Our target is a DUF2007 domain-containing protein from Actinomycetota, or possibly one domain of it: MGILQKFYALISKGPPADPNQPVELIVVSGPSGPMTLATLREAGFNAVGHETYNVLSRTTTDFRILVPRHEVERASELLNTIL

Our starting design is a minibinder of 94 residues: SMERLKKLVAGAIESLKMVIEKYKREAGPDSIVVKILKELLKLAKKAKKAKDPKGYIEKLIKYVEKAKAMGMDEKEANIHRNFFMHLLKRMRNL

Co-folded model of the target and the binder:
Amino acid sequence: MGILQKFYALISKGPPADPNQPVELIVVSGPSGPMTLATLREAGFNAVGHETYNVLSRTTTDFRILVPRHEVERASELLNTIL
Amino acid sequence: SMERLKKLVAGAIESLKMVIEKYKREAGPDSIVVKILKELLKLAKKAKKAKDPKGYIEKLIKYVEKAKAMGMDEKEANIHRNFFMHLLKRMRNL
């Protein structure tokens, strides 16, 4: 990898991602949301979530769950053992 | 701790309330699946109040299987069953 290629890689990424910025972990069905959120919080993750309306389905809502960026991998591993 | 476990049960109660409303719309308020889900909600509330919720959580697992047999979506039912199994594992470590 040449010096010019390394330079383009650096400038194309932008600022380093904030490890504490909440990012989307998962979207589950609305009814699964509170239980999933409780599981994450009990395990020590700083999870937040909210119900969103899906106008196309009309019969269900979605539940969007966010965690700090640095927690995403571990939180995903926990959810894979349950969901 | 038992307090943390009861918080998990409270999450399940809220999820069950939403599941019941879903199946009232899809299968009808007097459907067998709604009746079973309402029994699940009662058991979850008892588990939240009980000093020892183990027996109620074991019953929750049995009733989820009944709800699945009577029309609850299999993926959705398995999520609830897995959650209640997780609660039992946590209790064994208390």

Let's look at the site. Its centre is a helical stretch of the target that runs from Gly30 and Pro31, through Pro34, Met35 and Thr39, to the charged Arg41 and Glu42. Ser29 and Glu51 contribute from strands, while the end of the target chain supplies Leu78 and Ile82 in a helix and Leu83 in a loop.

All structures and outcomes here are computed rather than measured, and each effect comes from comparing predicted interfaces. We judge every trial against the best design so far, which I call the parent. The first parent is the starting design, which cannot be placed on the target with any certainty.

The first trial is p.Asn82Lys, and the computed result is far tighter binding. The binder now has a defined position, with its Lys82, on helix 4, resting against target Leu83 and hydrogen bonding to that residue's backbone. Lysine is longer than asparagine and positively charged, which probably suits it to reaching the very end of the target chain. This variant becomes the parent.

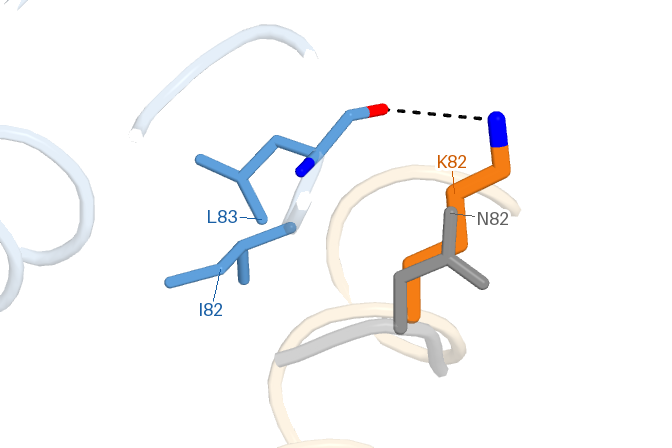
The p.Asn82Lys substitution, with the old side chain in gray, the new one in orange, and target Ile82 and Leu83 in blue. Throughout, dashed lines are the polar contacts of just the one model drawn; the text follows the consensus of the predictions, so the two can differ.

If we edit this parent by p.His86Lys, it is predicted to bind far less strongly. The binder's His86, a turn further along helix 4, lies against target Ile82. Lysine trades that contact for a hydrogen bond to the backbone of target Thr81, and the binder's Lys82 loses its packing against target Leu83. The new bond apparently cannot pay for the lost packing, so histidine stays.

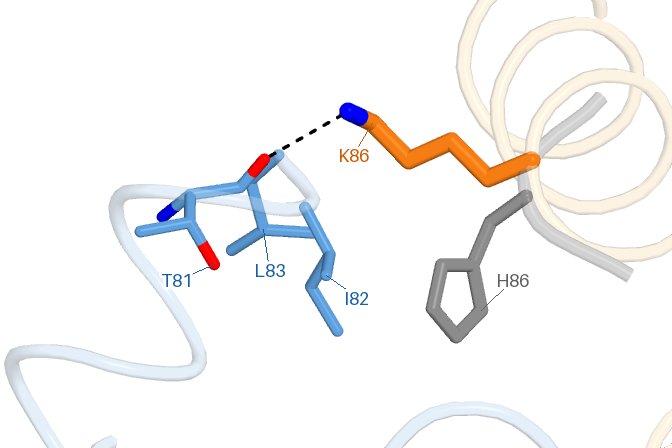
The p.His86Lys substitution beside target Thr81, Ile82 and Leu83.

Modelled binding by the p.Lys82Val variant trails the parent's by a wide margin. Where lysine holds target Leu83, valine leaves the binder without a reliable placement. Like asparagine, it is short and uncharged, so reach or charge may be what matters here. We keep lysine.

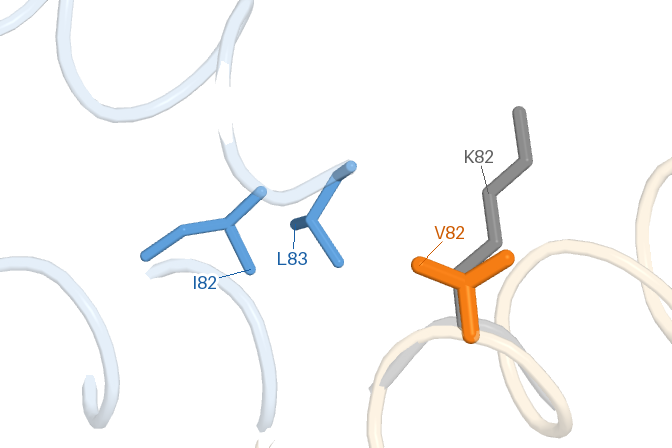
The p.Lys82Val variant laid onto the parent's pose, with target Ile82 and Leu83.

After p.Glu26Ser, the predicted interface is plausibly as stable as before. Neither side chain at this helix 1 position keeps up a contact with the target, which would explain the indifference. The parent is unchanged.

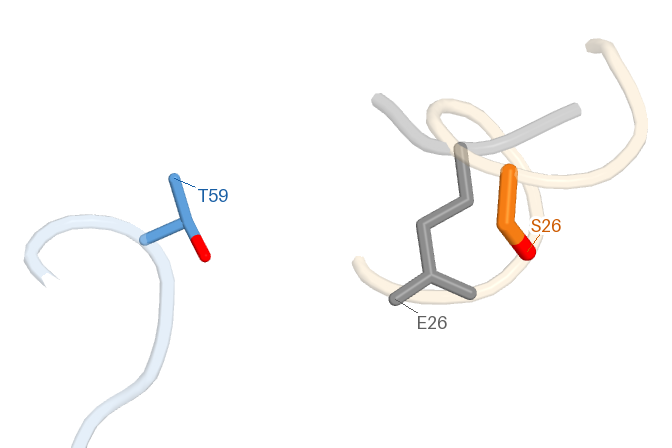
The p.Glu26Ser substitution, shown with target Thr59.

Introduced into the parent, p.Glu14Trp + p.Ser15Val produces a large loss in predicted binding. On the parent's helix 1, Glu14 leans on target Pro34, while Ser15 touches target Met35 and hydrogen bonds to the backbone of Pro31 and Met35. The variant has no dependable binding position. A bulky tryptophan or a branched valine could crowd this close approach, but we cannot separate their effects, and neither is kept.

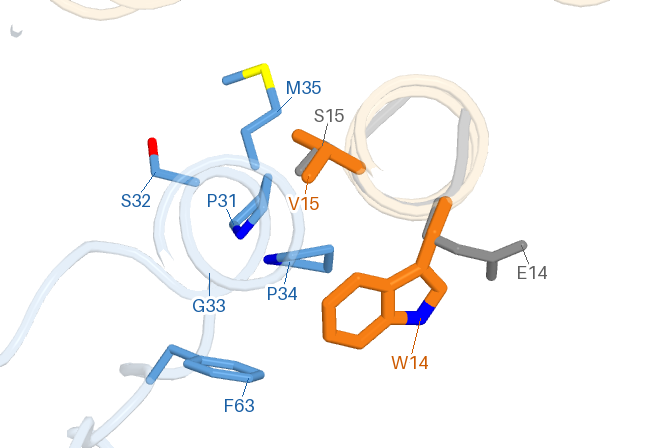
The p.Glu14Trp + p.Ser15Val variant laid onto the parent's pose, with target Pro31 through Met35 and Phe63.

For p.His80Met, the computation gives much weaker binding. Both histidine and methionine reach from the binder's helix 4 to target Met35, so the contacts do not explain the loss. Histidine stays, and we see that a greasier side chain is not automatically favored next to a hydrophobic partner.

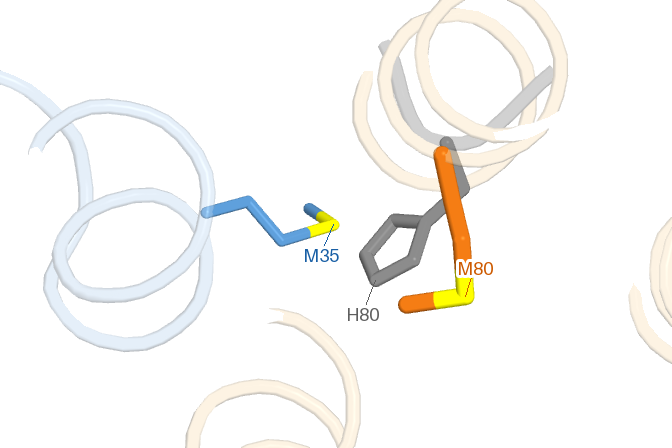
The p.His80Met substitution beside target Met35.

With p.Gly11Gln, the binder is expected to hold the target much less strongly. Gly11, on helix 1, only grazes target Pro34, Met35 and Ala38, and with glutamine the complex is no longer well defined. My inference is that glycine lets the helices approach closely, leaving no room for a long side chain. We keep glycine.

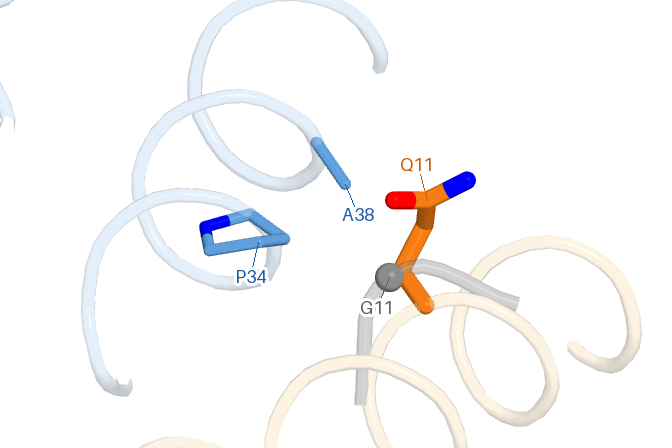
The p.Gly11Gln substitution with target Pro34 and Ala38.

Predicted binding by the p.Ser15Asp + p.Glu26Gln variant falls far behind the parent's. The parent's Ser15 bonds to the target backbone, whereas the variant finds no convincing placement. Since binder position 26 makes no lasting contact in the parent and tolerates serine, suspicion falls on aspartate, whose charge would sit poorly near backbone carbonyls. The trial does not isolate it, though, and both substitutions are dropped.

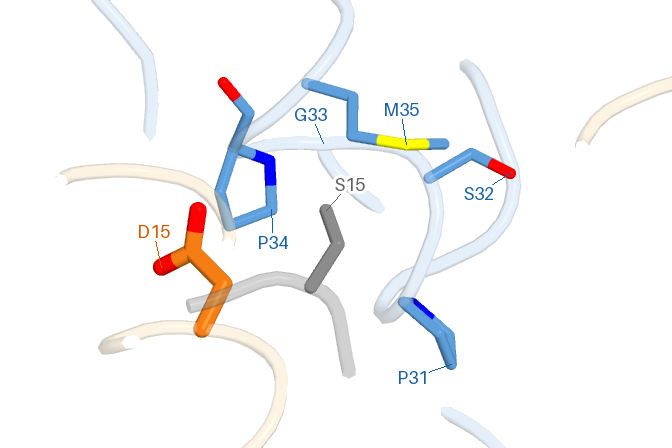
The p.Ser15Asp substitution laid onto the parent's pose, with target Pro31 through Met35.

The modelled interface after p.Phe83Met is plausibly about as stable as the parent's. On the binder's helix 4, Phe83 meets target Met35, and methionine extends this to target Thr36, Thr39 and Leu83. Elsewhere, binder Leu8 picks up target Met35 and Thr39, binder His80 shifts from Met35 to Ser32, and binder Ser15 stops packing against Met35. The rearrangement seems to balance out, and the parent stands.

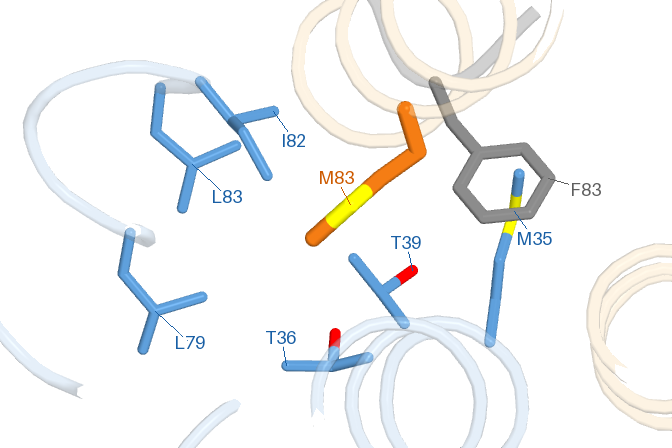
The p.Phe83Met substitution among target Met35, Thr36, Thr39, Leu79, Ile82 and Leu83.

Placed in that same parent, p.Phe83Leu produces a gain in predicted binding. Leucine reaches the same target residues as methionine does. Again binder Leu8 gains target Met35 and Thr39, while binder Ser15 and His80 give up their packing against Met35. This time, binder Arg4 also gains a hydrogen bond to the backbone of target Arg41.

Wider contact alone cannot be the reason, because methionine has it too. Perhaps the more compact, less flexible leucine fits better, or perhaps the added hydrogen bond helps. This is our new parent.

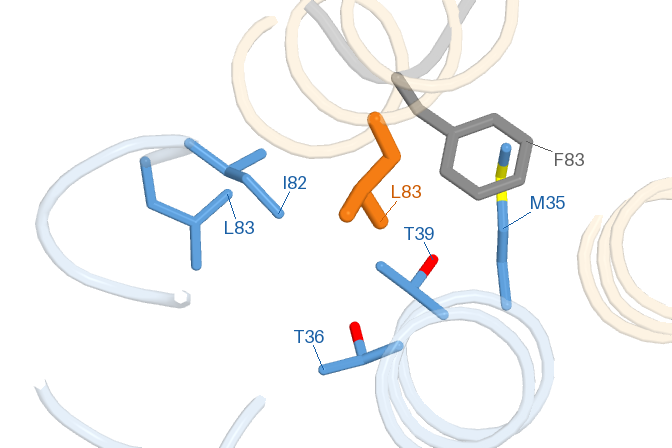
The p.Phe83Leu substitution among target Met35, Thr36, Thr39, Ile82 and Leu83.

For p.Leu8Val + p.Val19Leu, the computed result is tighter binding. Both substitutions are on helix 1. Binder Leu8 contacts target Met35, Ala38, Thr39 and Glu42, of which valine retains Met35 and Glu42. Binder position 19 stays against target Pro31 with a larger side chain, and binder Glu76 moves its packing from target Pro31 to Ser29. Shifting bulk along the helix may seat the binder better, though neither substitution can take the credit alone. Both are carried forward.

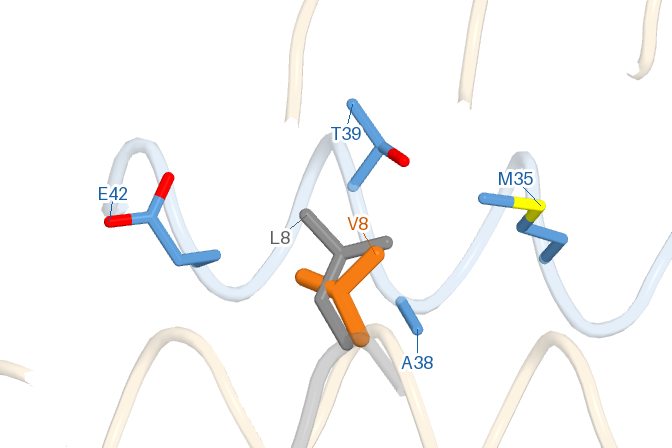
The p.Leu8Val substitution with target Met35, Ala38, Thr39 and Glu42.

If we now make p.Met18Ile, the binder is predicted to bind about as strongly. Met18 stretches from helix 1 across target Gly30, Pro31, Pro34 and Glu51, while isoleucine covers just the prolines. Those nonpolar rings may therefore be the useful part of the contact. The parent keeps methionine.

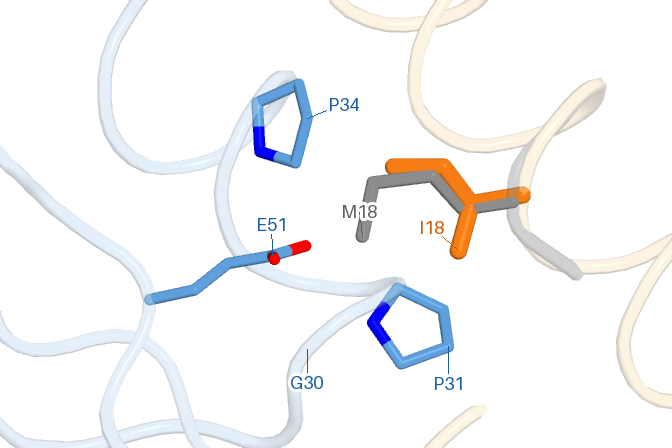
The p.Met18Ile substitution with target Gly30, Pro31, Pro34 and Glu51.

Computed binding by the p.Val8Met variant resembles that of the parent. Methionine keeps the contact with target Glu42 and exchanges target Met35 for Thr39. That looks like an even trade at a position open to different hydrophobic shapes, and valine remains.

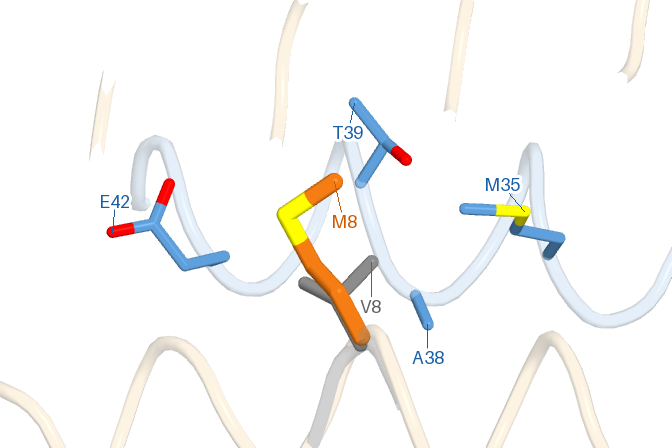
The p.Val8Met substitution with target Met35, Ala38, Thr39 and Glu42.

After p.Lys17Glu + p.His86Lys, the predicted interface is plausibly less stable. Binder position 17, on helix 1, has no consistent target contact either way. Lys86 this time keeps target Ile82 and adds Thr39, while binder Ile79 gains target Leu83 and binder Leu83 gains target Ile82. These added contacts do not explain a loss. The result agrees with the trial of p.His86Lys alone, although the charge reversal at 17 could also play a part. Neither is kept.

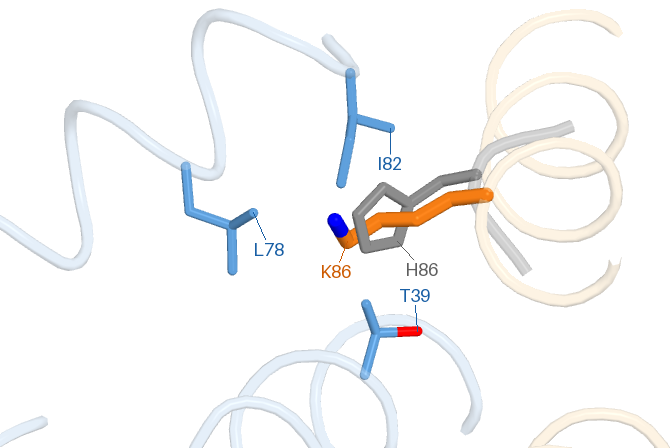
The p.His86Lys substitution with target Thr39, Leu78 and Ile82.

Introduced into the parent, p.Arg4Asn produces essentially no net change in predicted binding. Arg4, early in helix 1, lies against target Glu42 and hydrogen bonds to the backbone of Arg41 and Glu42, whereas asparagine merely brushes Glu42. Those bonds seem to be worth little, which also weakens them as an explanation for p.Phe83Leu. Arginine stays.

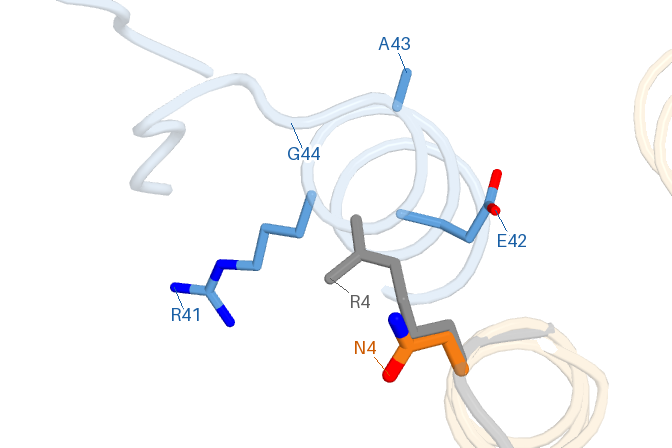
The p.Arg4Asn substitution with target Arg41, Glu42, Ala43 and Gly44.

For p.Ser15Gly, computed binding is about unaltered. Glycine gives up serine's hydrogen bonds to the target backbone and only skims Pro31 and Pro34. Meanwhile, binder Val8 gains target Ala38, and binder His80 bonds to the backbone of target Pro31, which may compensate. Taken with the variants containing valine and aspartate, this suggests that small size matters more at position 15 than the hydroxyl does. The parent retains serine.

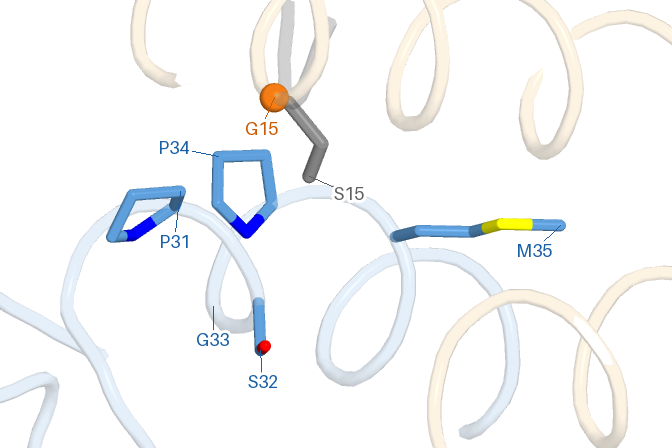
The p.Ser15Gly substitution with target Pro31 through Met35.

Edited by p.Leu5Lys, the binder is expected to bind about as strongly as before. Leu5, on helix 1, rests against target Glu42, and lysine preserves that contact while adding a salt bridge. Surface charge pairs compete with water, which may be why this one brings no clear benefit. We keep leucine.

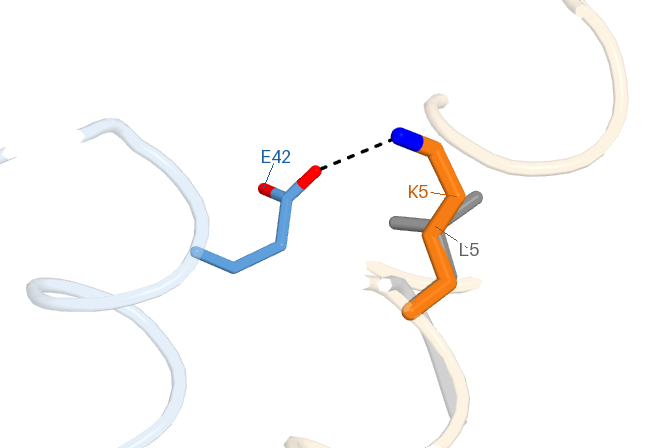
The p.Leu5Lys substitution beside target Glu42.

The best design overall, then, carries p.Leu8Val + p.Val19Leu + p.Asn82Lys + p.Phe83Leu, and it is predicted to bind far more tightly than the start. Here is its sequence: SMERLKKVVAGAIESLKMLIEKYKREAGPDSIVVKILKELLKLAKKAKKAKDPKGYIEKLIKYVEKAKAMGMDEKEANIHRKLFMHLLKRMRNL

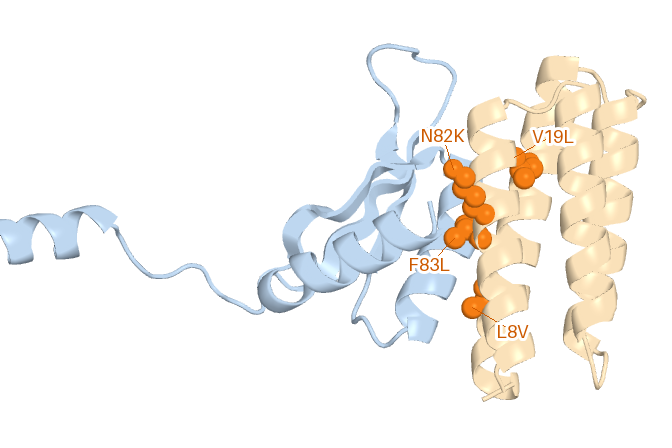
The whole final complex, with the target in pale blue, the binder in pale orange, and side chains that differ from the start as orange spheres.

So what does this target want from a binder? On helix 1, the predictions favor small residues facing target Pro34 and Met35: glycine at 11, and serine or glycine at 15. Around them they favor hydrophobic side chains, with valine or methionine at 8, methionine or isoleucine at 18 over the target's prolines, and leucine at 19, whose benefit is seen only together with the substitution at 8. Binder positions 4, 5 and 26 tolerate the substitutions tried.

On helix 4, the predictions favor lysine at 82 to hold the target's last residue, leucine at 83 to span target Met35, Thr36, Thr39 and Leu83, and histidines at 80 and 86. The modelled interface also sets binder Ala12 and Phe84 against target Met35, bonds binder Glu76 to target Ser29, and pairs binder Arg90 with target Glu42, though no trial tests these positions.

The predictions argue against asparagine or valine at binder position 82, methionine at 80, lysine at 86 and glutamine at 11. With less certainty, since the evidence comes from paired substitutions, they also argue against added bulk at 14 and branching or negative charge at 15.